User: What is the target, and where does this nanobody sit on it?

Target: MEAVAREVPPSPPTEADVTEPSTDNLVFRFWQLSGSQMRDIALELGLITKADLKVPPHQRYHSALKLAREKGLLVELAKEIEKREKCA

Starting nanobody: EVQLLESGGGEVQPGGSLRLSCAASGFTFRNTFMSWYRQAPGKQREWVSEINFRGSADYAESVKGRFTISRDNAKNTLYLQMSSLRAEDTAVYYCAKIDLTGGFLFITHWGQGTLVTVKP

The two are predicted to dock like this:
Amino acid sequence: MEAVAREVPPSPPTEADVTEPSTDNLVFRFWQLSGSQMRDIALELGLITKADLKVPPHQRYHSALKLAREKGLLVELAKEIEKREKCA
Amino acid sequence: EVQLLESGGGEVQPGGSLRLSCAASGFTFRNTFMSWYRQAPGKQREWVSEINFRGSADYAESVKGRFTISRDNAKNTLYLQMSSLRAEDTAVYYCAKIDLTGGFLFITHWGQGTLVTVKP
């Protein structure tokens, strides 16, 4: 469907169909989840351990979100967030 | 001007209960995470509990099952219900305002604290 393709892809034409989600968008959506949803996602993706539950959520997940970007897990994170948003 | 004013501290016997309040003004309270910290004499300030935008709570292991954090967005007030108090809970308790900046959450303001003393 070319109706939306009027936006110019600003970068390489390959992989244009698969775009890594914006970190700001994912971070905002993540922080809107419940505490148990945030915990479950972060544990499932290996972004935190049980020891990390000893620190406050805002610190715990700050590092987890940075780690997800560093490990290339932003697509996986987006999928897990979307699952919880649909079940909300 | 952002203000956070804690109250409800006092002296209590072991096993007793207290309810702390944190009255907030100068910002949109419902859009923040809020947190309780405490500092015992001679110790570093330590995290107690935190509550997110949706009212979901989390707790340090040492207070789980004994303390309950809650918020009243209509009154711009954060609460900490403390039960089964122990001598080690003696501390100055601070509320903290946490803001989303650049996609991450940071503590941006602290209250002045309210003293809780649990008799030995």

Expert: The target is a GTPase-associated adaptor domain-containing protein from Betaproteobacteria, possibly just one domain of it. The site is mostly helical, with adjoining loops, and includes target W31 to M38 and P56 to H62. Numbering runs sequentially along each chain, without an antibody scheme. All structures and binding effects here are predicted by computation rather than measured.

User: What does the binder change F106Y do?

Expert: F106Y is predicted to be neutral. In CDR3, tyrosine rests against target H62, which phenylalanine only grazes, but the fuller contact brings no evident advantage. The starting design remains the incumbent, the best so far, on which each trial builds.

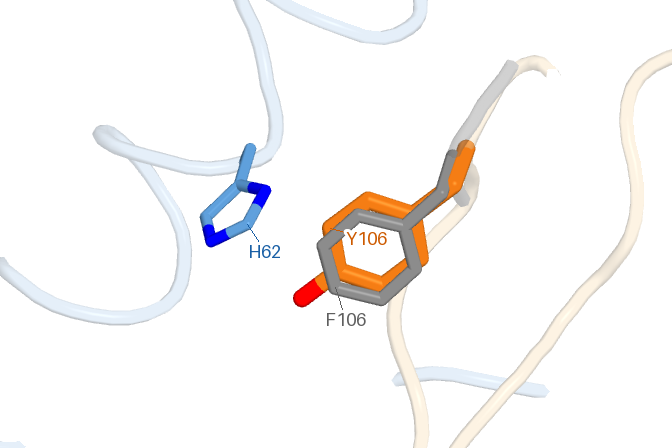
F106Y beside target H62, with the old side chain gray, the new one orange and target residues blue. Dashes in these pictures mark polar contacts in a single prediction; the text goes by what most predictions agree on, which may be fewer bonds.

User: What about E50V with L100F?

Expert: The pair ranks lower and is dropped. E50 in CDR2 lies against target P57 and H58, hydrogen-bonding to the histidine's backbone and side chain, while L100 in CDR3 brushes target F28 and W31. The variant cannot be placed reliably. Valine's inability to make those bonds is a plausible cause, though L100F may contribute.

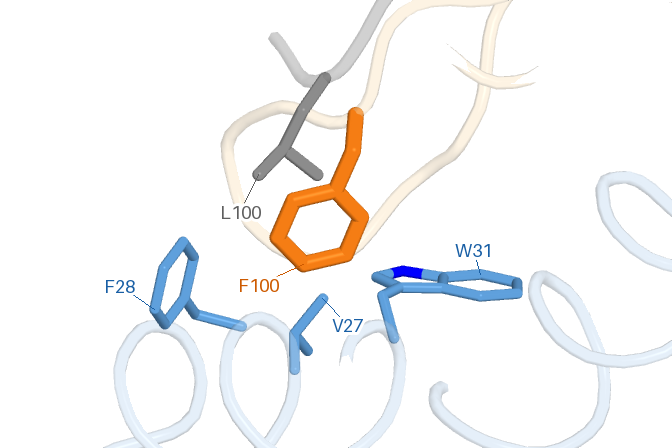
L100F, overlaid on the earlier pose, near target V27, F28 and W31.

User: And D58W, G102R and L105M together?

Expert: The modelled interaction is about unchanged, so the incumbent stays. In CDR2, D58W trades a salt bridge with target R60 for packing on G35 and M38, perhaps an even exchange. In CDR3, residue 102 still skims target D24, and methionine keeps leucine's contacts with target W31 and H58.

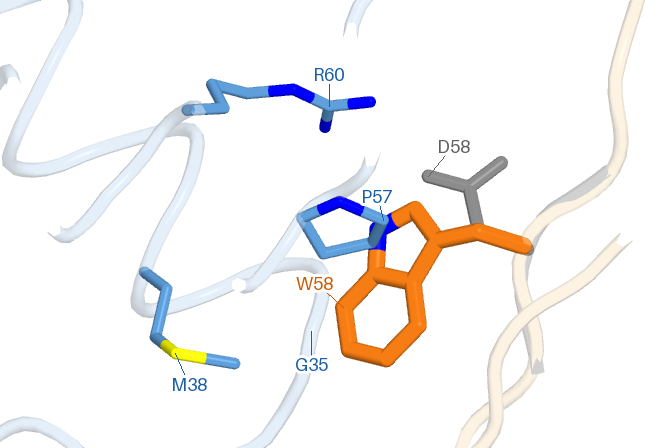
D58W among target G35, M38, P57 and R60, with the old binder overlaid on the new pose.

User: How does I98R fare?

Expert: I98R is disfavored by the calculation and discarded. This CDR3 isoleucine sits against target H58, and with arginine no dependable pose emerges. A long, charged side chain probably fits poorly in that space.

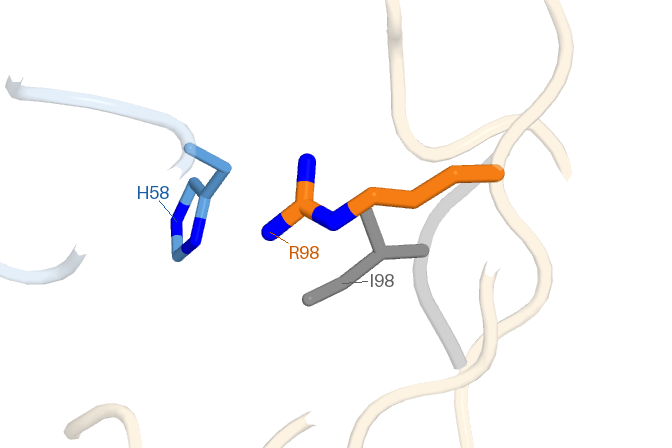
I98R next to target H58.

User: What happens with E50M and G103V?

Expert: The modelled interaction gets weaker, so neither is kept. Methionine cannot reproduce E50's hydrogen bonds, and valine adds bulk where CDR3's G103 lightly touches target D24, V27 and W31. Either could matter, and the new contacts are uncertain.

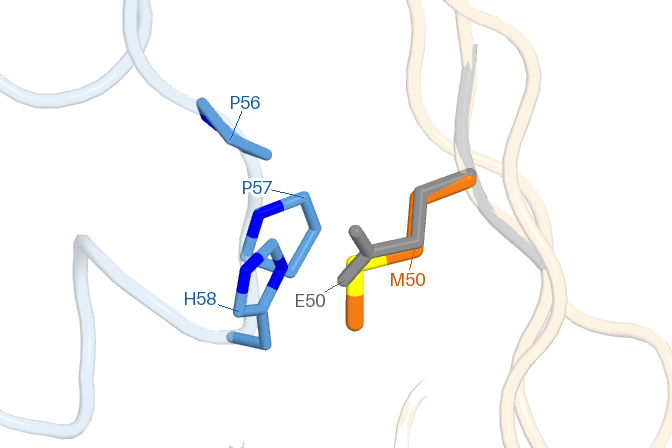
E50M, overlaid on the earlier pose, beside target P56, P57 and H58.

User: What about F33H with F104Y?

Expert: This trial ranks level with the incumbent, which stays. Residue 33 in CDR1 still meets target W31, and residue 104 in CDR3 still meets target H62 and K66. Both spots seem to tolerate a more polar ring.

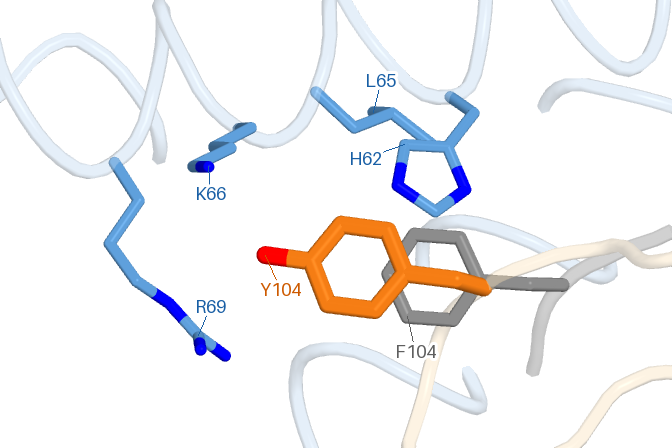
F104Y with target H62, L65, K66 and R69.

User: And F33W alone?

Expert: F33W is predicted to be beneficial and gives the new incumbent. Phenylalanine packs only on target W31, whereas tryptophan also reaches M38, P57 and H58. Its larger ring probably helps by bridging both stretches of the site. Meanwhile, target W31 gains a hydrogen bond to the binder's G103 backbone and loses contact with binder F53.

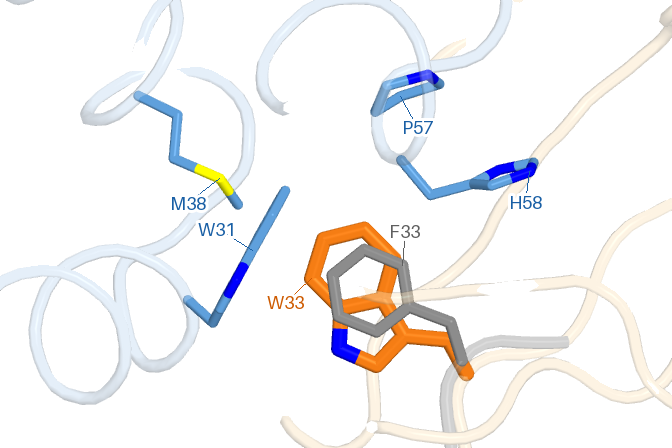
F33W among target W31, M38, P57 and H58.

User: What do W33I, G103Y and F104Y do?

Expert: Together they are predicted to be neutral and are not adopted. Isoleucine retains only target W31. In a shifted pose, however, Y103 replaces glycine's hydrogen bond with packing on target T23, V27, L65, R69 and L74, while residue 104 exchanges target L65 for P13. The added CDR3 surface may offset the missing tryptophan.

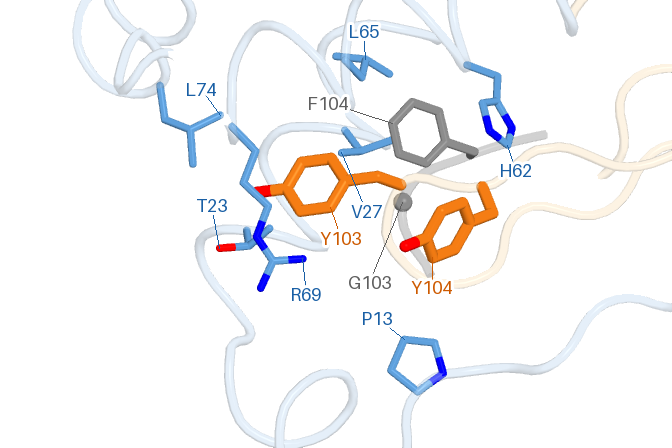
G103Y and F104Y near target P13, T23, V27, H62, L65, R69 and L74, with the old binder overlaid on the new pose.

User: How about E50H, S56Y and L105F?

Expert: This variant is far less likely to bind, by the model, and is set aside. It has no trustworthy pose. The changes disturb E50's bonds to target H58, the site of CDR2's S56 at target S34 and G35, and L105's seat against target W31 and H58. Bulky rings may crowd these spots, but none can be blamed individually.

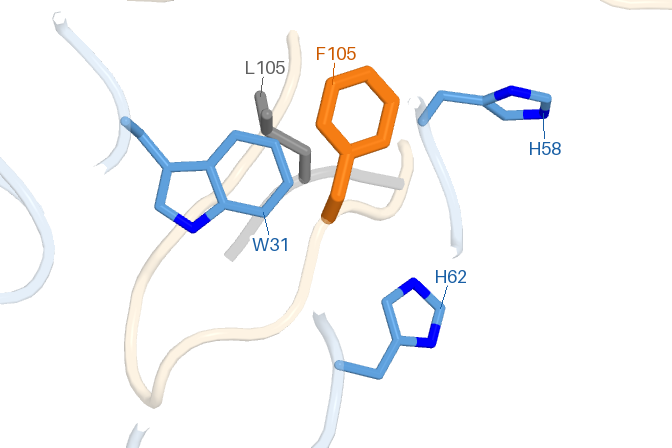
L105F near target W31, H58 and H62.

User: And E50I by itself?

Expert: E50I ranks far lower, leaving the incumbent in place. No reliable pose is found, but this trial isolates the position. A branched hydrocarbon cannot hydrogen-bond to target H58, which suggests that glutamate's polar contacts anchor the interface.

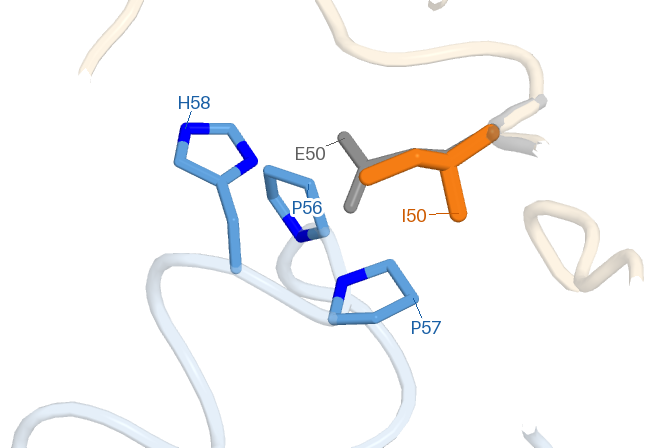
E50I, overlaid on the earlier pose, by target P56, P57 and H58.

User: What does R54L do?

Expert: The calculation has no real preference, so R54 stays. This CDR2 arginine hydrogen-bonds to the backbone of target Q32, while leucine merely grazes Q32, L33 and S34. That bond appears dispensable.

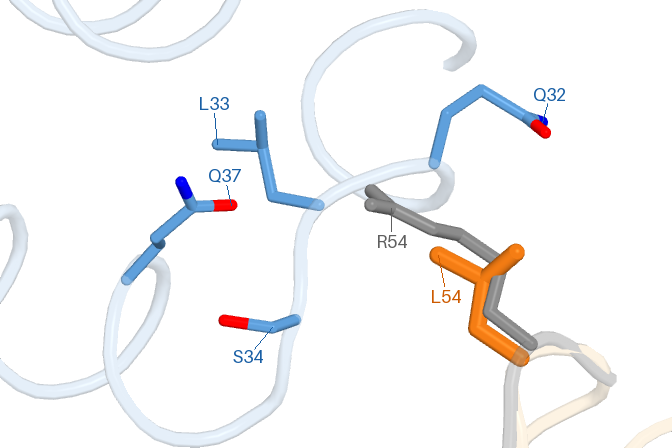
R54L beside target Q32, L33, S34 and Q37.

User: What about S56D with F106E?

Expert: The modelled interaction gets stronger, and both changes carry forward. Aspartate keeps serine's contact with target S34 and its hydrogen bond to the G35 backbone, and adds packing on G35. Glutamate largely gives up phenylalanine's contact with target H62. The pose shifts, costing binder N52 and G103 their hydrogen bonds. A carboxylate may suit the target backbone, but the contacts do not clearly explain the gain.

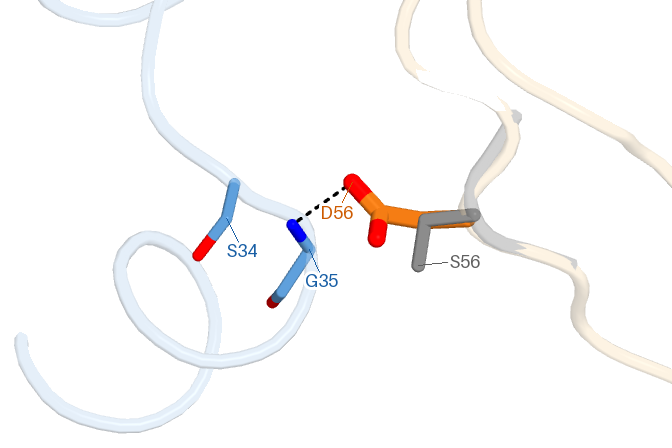
S56D at target S34 and G35, with the old binder overlaid on the new pose.

User: And N31G, N52F and D99A?

Expert: This combination is favored by the calculation and becomes the incumbent. In CDR2, phenylalanine settles against target G35, M38 and P57, where asparagine makes only glancing contacts. As the pose moves, N31G in CDR1 loses its packing and hydrogen bond with target A5, and A99 in CDR3 just reaches target R6. Burying nonpolar surface with F52 is a plausible reason, though it is not tested alone.

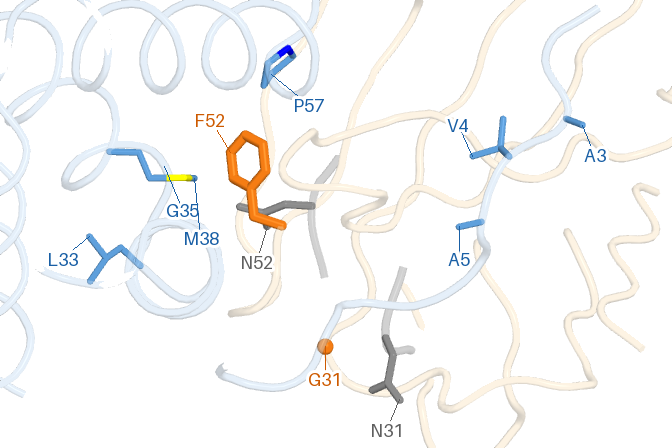
N52F and N31G with target A3 to A5, L33, G35, M38 and P57.

User: How does A99V compare?

Expert: A99V ranks about the same, so alanine stays. A faint touch on target R6 becomes a faint touch on V8, suggesting that this position contributes little.

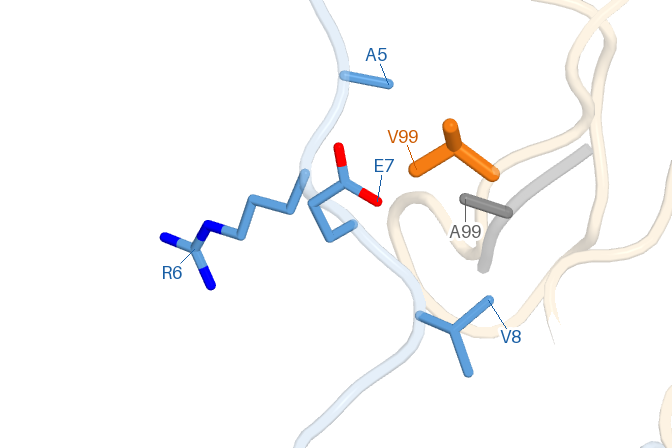
A99V near target A5, R6, E7 and V8.

User: What happens with W33Y, F52N and R54G?

Expert: The modelled interaction gets much weaker, and the incumbent holds. Tyrosine still meets target W31 but lacks tryptophan's hydrogen bond to its backbone and the reach to M38, P57 and H58. Asparagine only skims the surface beneath F52, and glycine loses arginine's contacts with target Q32 to S34. The pose shifts, and the combined loss of packing probably matters most.

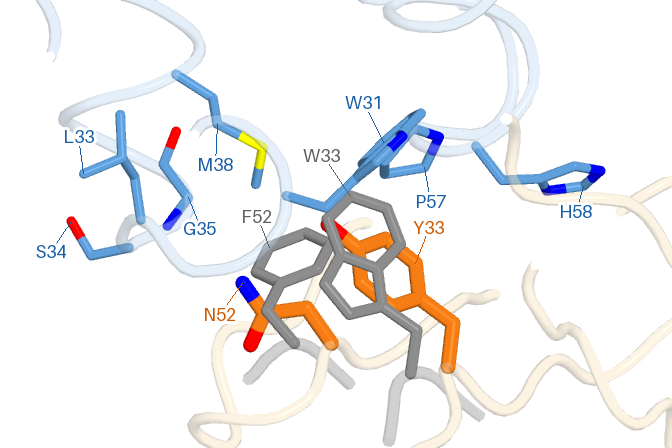
W33Y and F52N among target W31, G35, M38, P57 and H58.

User: And W33Y, F52D and I107L?

Expert: These are predicted to be strongly deleterious and are not kept. In a shifted pose, Y33 holds only target W31, D52 scarcely reaches target G35, and I107L in CDR3 loosens contact with target H58. R54 is retained here, which points toward the changes at 33 and 52 as the common problem, without separating them.

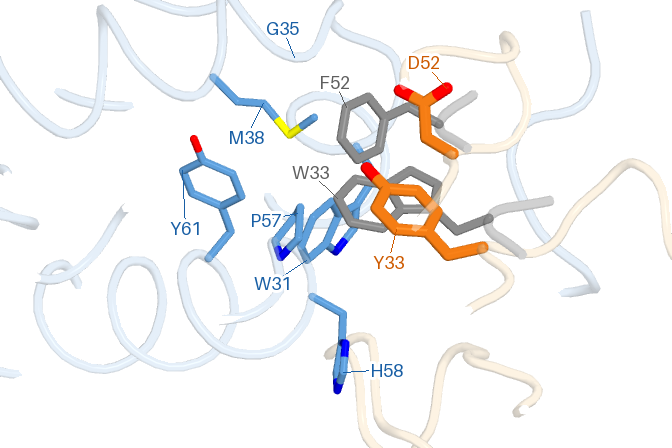
W33Y and F52D with target W31, G35, M38, P57, H58 and Y61.

User: Which design is best overall?

Expert: The incumbent, carrying N31G, F33W, N52F, S56D, D99A and F106E, ranks far higher than the start, and its interface is predicted with confidence.

Final nanobody: EVQLLESGGGEVQPGGSLRLSCAASGFTFRGTWMSWYRQAPGKQREWVSEIFFRGDADYAESVKGRFTISRDNAKNTLYLQMSSLRAEDTAVYYCAKIALTGGFLEITHWGQGTLVTVKP

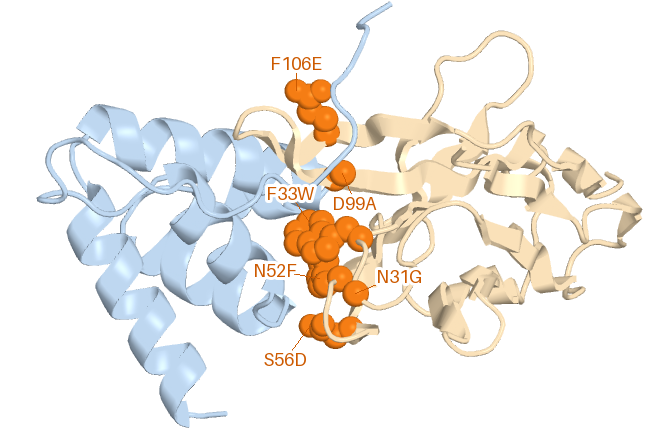
The final complex, with the target pale blue, the binder pale orange and side chains that differ from the start as orange spheres.

User: What does this target want from a binder?

Expert: The predictions favor glutamate at binder position 50, hydrogen-bonded to target H58, alongside large aromatics: W33 spanning target W31, M38, P57 and H58, and F52 covering target G35, M38 and P57. Around them, binder D56 hydrogen-bonds to the backbone of target G35. Nonpolar binder side chains complete the interface, with I98 and I107 on target H58, L105 on W31, F104 on H62 and K66, and framework W47 on P56 and P57.

Binder positions 54 and 99 appear more forgiving. The calculation argues against replacing E50, putting arginine at 98, or making 33 and 52 smaller and more polar together.